User: The target is a bacterial tyrosine specific protein phosphatases domain-containing protein.

Target sequence: MRQPKWVKKGLLARSNRPGYPDRDVSLETVDEWIDRVKEMGIKSIICLLTDEQLEYYAGVPGGLIERYRQRGLTVKHIPITDPAHDPQGWRELEESLDLIYRAFECLPKPVLVHCSAGIDRTGEAIRYIMERSGVKPPRNTKGR

Starting binder: QRYYPFSKFSPSEARSFFKLLARRARLSEEELRRLFEKKGLSIEGLDLELGQYIYENPRRVFQ

All structures and effects on binding here are predicted by a model, not measured.

What happens with leucine in place of the binder's Lys19 and arginine in place of its Glu56? Lys19 grazes target Glu94, and Glu56 sits near target Asp120.

Expert: This variant outperforms the start in silico and becomes the template. Leu19 still grazes Glu94, while Arg56 meets target Ile119 and forms a salt bridge with Asp120. Turning repulsion into attraction probably helps, though neither mutation is tested alone.

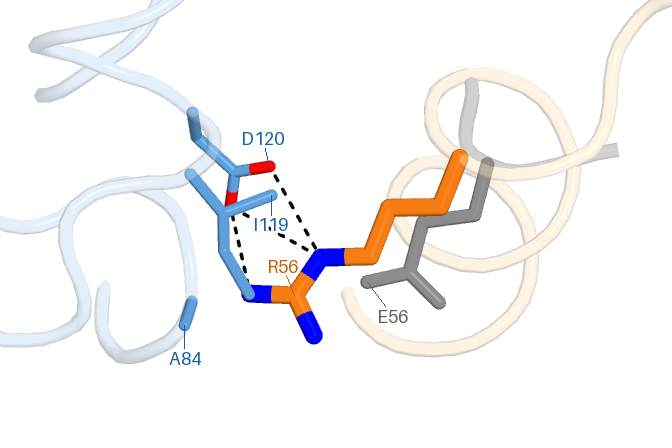
Arginine (orange) in place of Glu56 (gray), with target Ala84, Ile119 and Asp120 (blue). These views use one predicted model apiece and draw its polar contacts as dashes; a bond that most other predictions lack is treated as absent in the text.

User: What about glutamate in place of Gln1, valine in place of Phe9, serine in place of Leu48 and phenylalanine in place of Arg56? On the target, Gln1 brushes Asp86, Phe9 touches Pro87 and Trp90, and Leu48 lines the Ala84–Pro87 loop.

Expert: Binding is far less likely, by the model, and no reliable pose emerges. Smaller hydrophobic contacts and the loss of Arg56's salt bridge could both contribute.

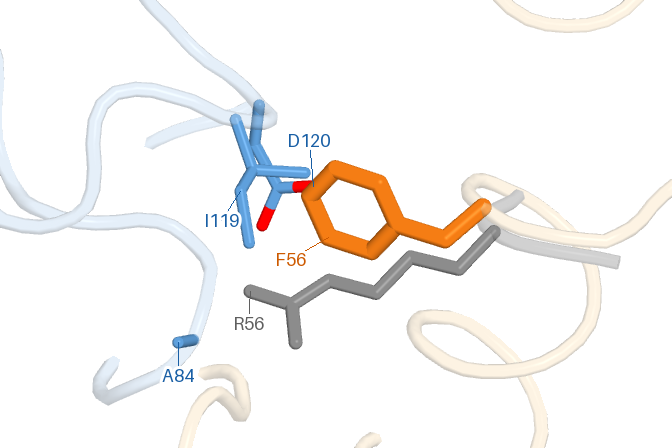
Phenylalanine in place of Arg56, overlaid on the template beside target Ala84, Ile119 and Asp120.

User: And lysine in place of Arg2, tyrosine in place of Arg23, leucine in place of Gln52 and leucine in place of Tyr55? Arg2 skims that target loop, Arg23 pairs with Glu124 and Glu131, Gln52 touches Ala84, and Tyr55 hydrogen-bonds to Glu124 and Arg127.

Expert: It underperforms badly in silico. Its placement is uncertain, perhaps because those salt bridges and hydrogen bonds cannot be kept.

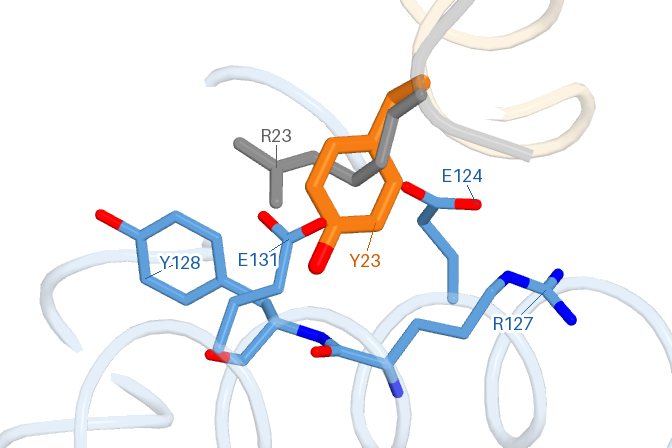
Tyrosine in place of Arg23, overlaid beside target Glu124, Arg127, Tyr128 and Glu131.

User: Arginine in place of Lys38 and alanine in place of Gly51? Neither original consistently touches the target.

Expert: Predicted binding is about level, so the template stays. Ala51 just reaches target Trp90, and binder Gln52 trades its Ala84 contact for a hydrogen bond to Asp120.

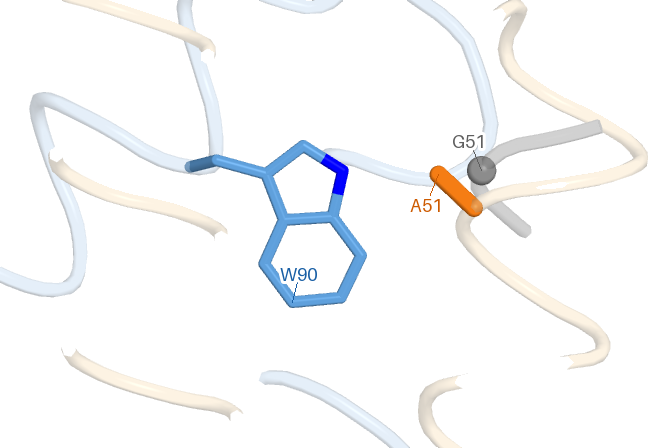
Alanine in place of Gly51, with target Trp90.

User: How about aspartate in place of Ser7 and tyrosine in place of Arg24? The originals rest against target Pro87 and Arg127, respectively.

Expert: The variant is less likely to bind, by the model. Tyr24 keeps the Arg127 contact without the repulsion, but Asp7 hardly reaches Pro87 and binder Tyr3 leaves target His85. Looser loop packing may be responsible.

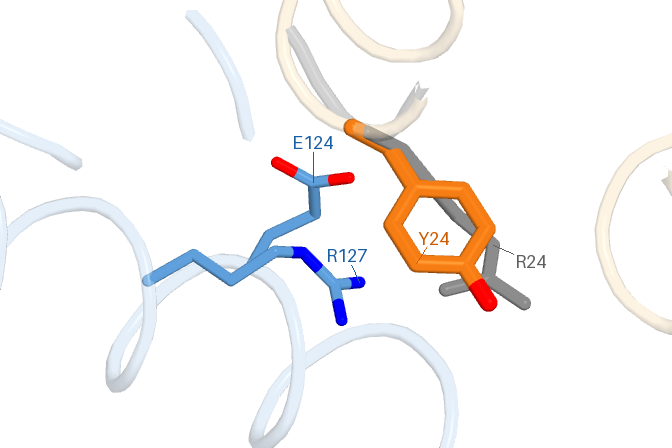
Tyrosine in place of Arg24, with target Glu124 and Arg127.

User: Aspartate in place of Glu13 and glutamate in place of Gln52? Glu13 touches target Pro87 and Gln88, and Gln52 touches Ala84.

Expert: In silico, this greatly underperforms. Asp13 gains a salt bridge to target Arg91, but Glu52 brings negative charge near target Asp120, and binder Tyr3 and Leu48 lose loop contacts. Those costs plausibly dominate.

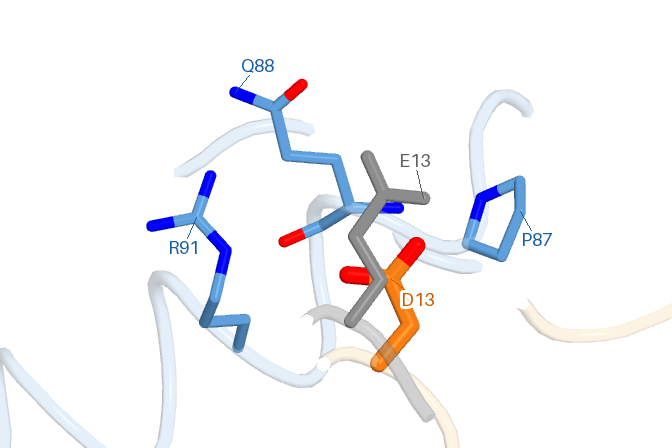
Aspartate in place of Glu13, with target Pro87, Gln88 and Arg91.

User: Consider glutamate in place of Ser12, aspartate in place of Glu13, tyrosine in place of Leu20 and glutamate in place of Leu48. Ser12 grazes target Arg91, and Leu20 nestles among target Trp90, Leu93, Glu94 and Glu124.

Expert: The model finds binding much less likely and cannot place the binder confidently. Tyrosine may crowd Leu20's site, while Glu48 would put an acid near target Asp86.

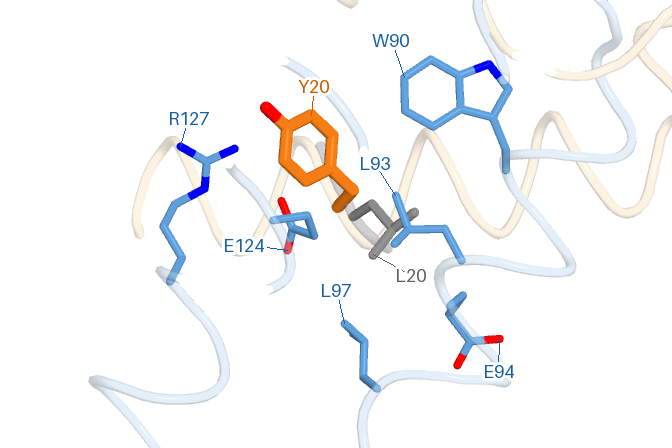
Tyrosine in place of Leu20, overlaid beside target Trp90, Leu93, Glu94 and Glu124.

User: What of alanine in place of Lys8, glutamine in place of Leu20, lysine in place of Arg23 and isoleucine in place of Gln52? Lys8 only brushes target Pro87.

Expert: It underperforms by a wide margin in silico, without a dependable pose. Polar glutamine probably suits Leu20's partly hydrophobic site poorly, and lysine may not bridge both target glutamates.

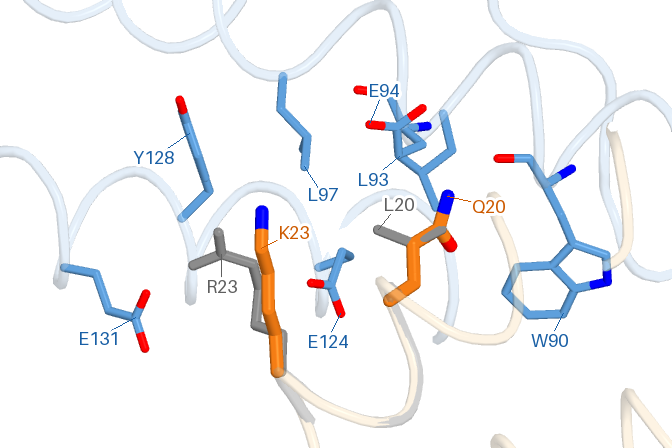
Glutamine in place of Leu20 and lysine in place of Arg23, overlaid beside target Trp90, Glu124 and Glu131.

User: Arginine in place of both Gln1 and Leu19, which graze target Asp86 and Glu94, respectively?

Expert: The prediction hardly moves, and neither mutation is kept. Arg19 forms a salt bridge with Glu94 while binder Arg23 loses target Tyr128, possibly an even trade.

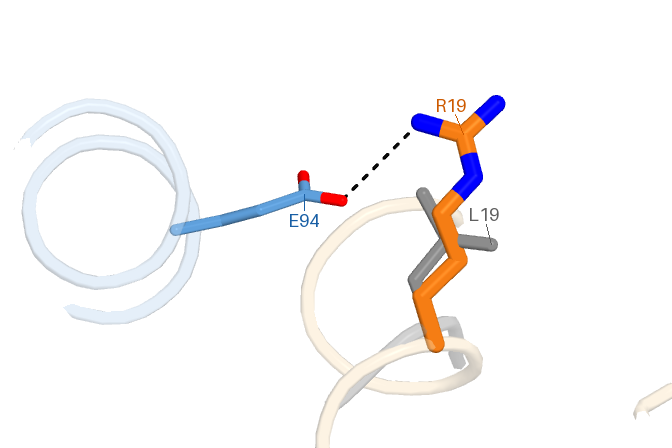
Arginine in place of Leu19, with target Glu94.

User: Tyrosine in place of Leu20 and proline in place of Leu48, the leucines against target Trp90 and Pro87?

Expert: This variant is far less likely to bind, by the model, and its pose is unresolved. Tyrosine may be too bulky, and proline could distort the binder's third helix.

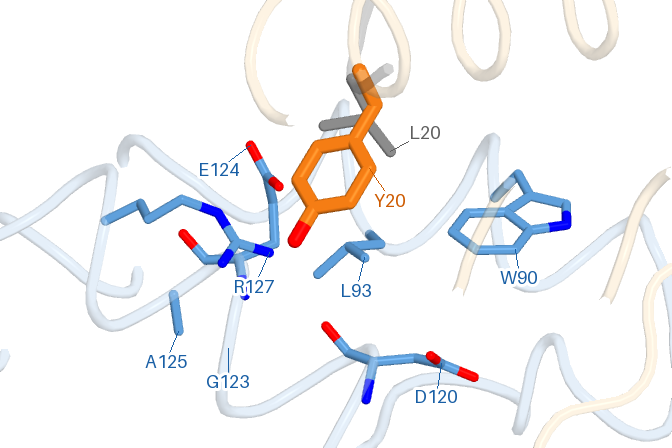
Tyrosine in place of Leu20, overlaid beside target Trp90, Leu93, Glu124 and Arg127.

User: Take leucine in place of Phe9, glutamine in place of Leu20, lysine in place of Arg24 and isoleucine in place of Leu48. Between them, the originals cover target Pro87, Trp90 and Arg127.

Expert: That set underperforms severely in silico. No trustworthy contacts emerge, but poorer packing around Trp90 is a reasonable guess.

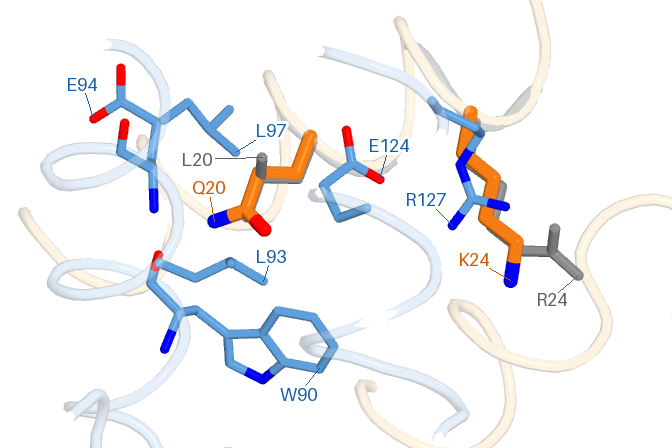
Glutamine in place of Leu20 and lysine in place of Arg24, overlaid beside target Trp90, Leu93 and Arg127.

User: Leucine in place of Arg2 and arginine in place of Phe17? Arg2 skims the target loop, and Phe17 leans on target Trp90.

Expert: By the model, binding becomes much less likely, with no settled pose. Putting a charge where an aromatic ring meets tryptophan may be the larger cost.

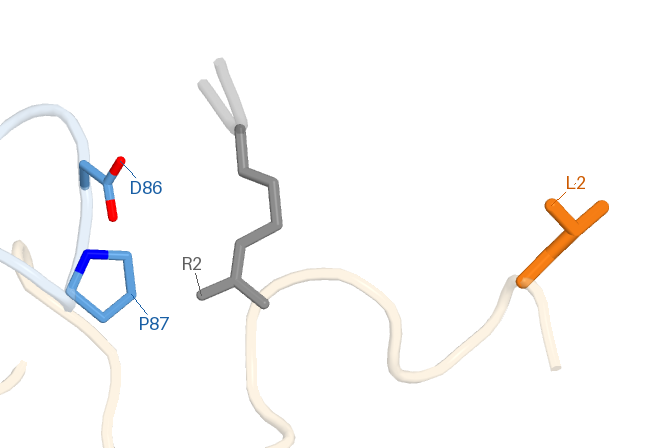
Leucine in place of Arg2, overlaid beside target Asp86 and Pro87.

User: And glutamine in place of Glu13, glycine in place of Phe17, lysine in place of Arg24 and phenylalanine in place of Leu48? Their target partners include Gln88, Trp90, Arg127 and Pro87, respectively.

Expert: It heavily underperforms in silico and cannot be placed reliably. Glycine removes the ring against Trp90 and may loosen the binder's first helix, though the other mutations could matter too.

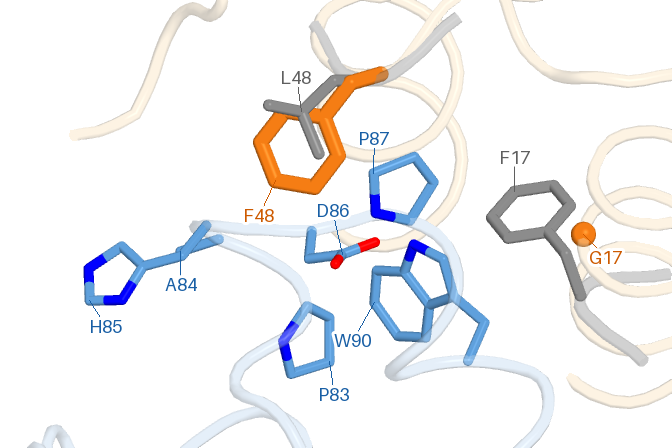
Phenylalanine in place of Leu48 and glycine in place of Phe17, with target Pro83–Pro87 and Trp90.

User: What about proline in place of Lys8, arginine in place of Lys38, valine in place of Ile43 and alanine in place of Gly51? Lys8 brushes target Pro87, and the others lack lasting contacts.

Expert: This variant outperforms the template in silico and replaces it. The mutated residues gain no contacts, but binder Glu13 now pairs with target Arg91 and Gln52 hydrogen-bonds to Asp120, while binder Tyr3 and Leu48 lose some loop packing. Arg38 and Ala51 are neutral as a pair, which points to Pro8, Val43 or the combination. Proline might stiffen its loop, but the contacts leave the cause open.

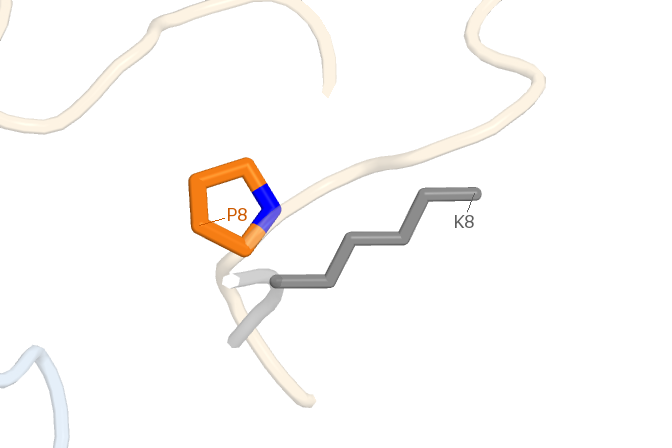
Proline in place of Lys8, with no target residue near enough to draw.

User: Histidine in place of Ser16, isoleucine in place of Leu20, asparagine in place of Arg23 and phenylalanine in place of Arg26? Ser16 hydrogen-bonds to target Glu94, beside Leu20's site, and Arg26 has no regular partner.

Expert: The model rates it far less likely to bind and gives no firm pose. Histidine and isoleucine may fit poorly, and neutral asparagine cannot replace Arg23's salt bridges.

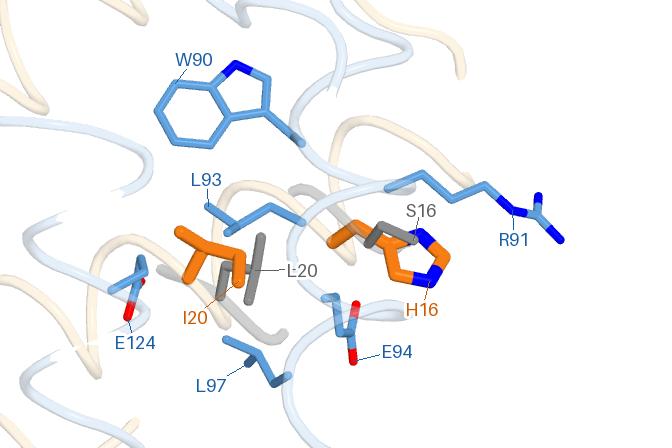
Isoleucine in place of Leu20 and histidine in place of Ser16, with target Trp90, Arg91, Leu93 and Glu94.

User: Suppose it has aspartate in place of Pro8, isoleucine in place of Phe9, lysine in place of Leu20 and glutamate in place of Arg56. Their target contacts include Pro87, Trp90 and Asp120.

Expert: It underperforms sharply in silico, leaving the pose uncertain. Lys20 would put charge against hydrophobic residues, and Glu56 probably restores the repulsion with Asp120.

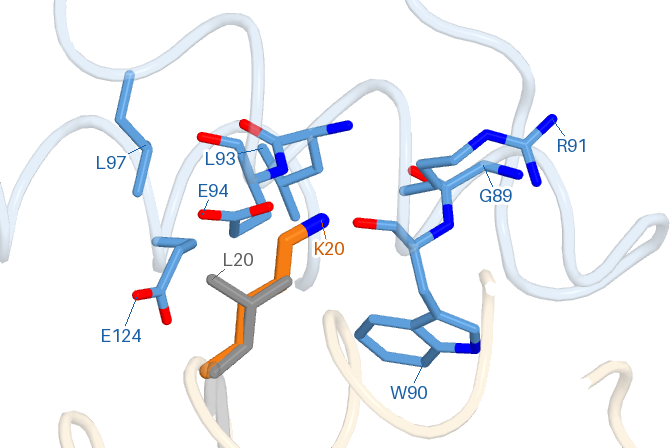
Lysine in place of Leu20, overlaid beside target Trp90, Leu93, Glu94 and Leu97.

User: Glycine in place of Pro8, alanine in place of Glu13, glutamine in place of Leu19 and glutamate in place of Gln52? Pro8 and Leu19 touch only lightly, while Glu13 holds target Arg91 and Gln52 holds Asp120.

Expert: Binding is much less likely, by the model, with no convincing placement. Alanine cannot pair with Arg91, and Glu52 may again repel Asp120.

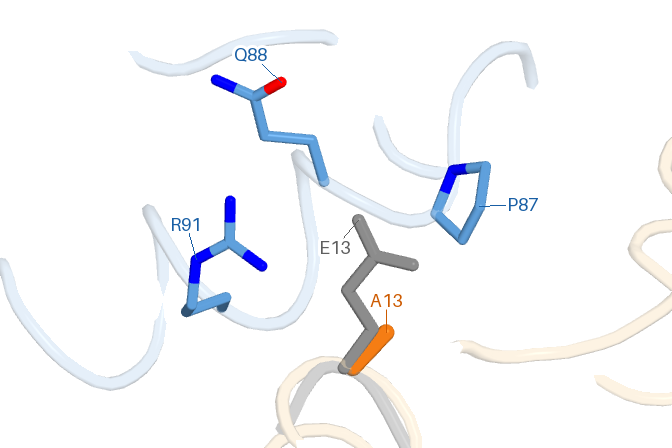
Alanine in place of Glu13, overlaid beside target Pro87, Gln88 and Arg91.

User: Which design is best overall?

Expert: The template carrying Pro8, Leu19, Arg38, Val43, Ala51 and Arg56 far outperforms the start in silico, with a confidently predicted interface: QRYYPFSPFSPSEARSFFLLLARRARLSEEELRRLFERKGLSVEGLDLELAQYIYRNPRRVFQ

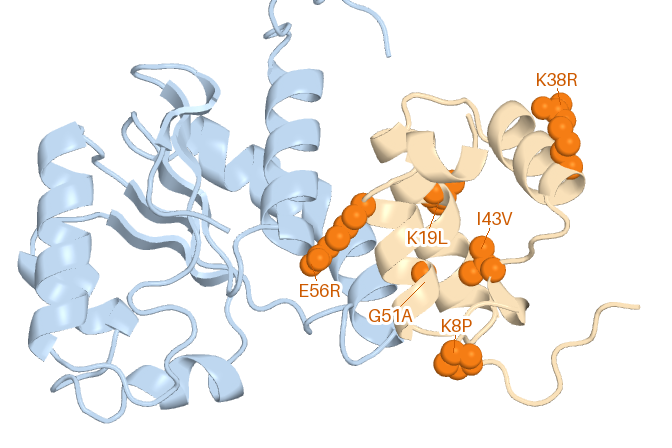
The final complex, with the target pale blue, the binder pale orange and changed side chains as orange spheres.

User: What does this target want from a binder?

Expert: The predictions favor hydrophobic side chains around target Pro87 and Trp90, supplied by Phe9, Phe17, Leu20, Leu48 and Tyr55. Around these, they favor complementary polar groups: Glu13 for target Arg91, Ser16 for Glu94, Arg23 for Glu124 and Glu131, Tyr55's hydroxyl for Glu124 and Arg127, and Gln52 and Arg56 for Asp120.

They disfavor acids at binder positions 52 and 56, and replacing Leu20, Leu48 or the interface aromatics. Because the mutations always come in groups, each position's preference remains an inference.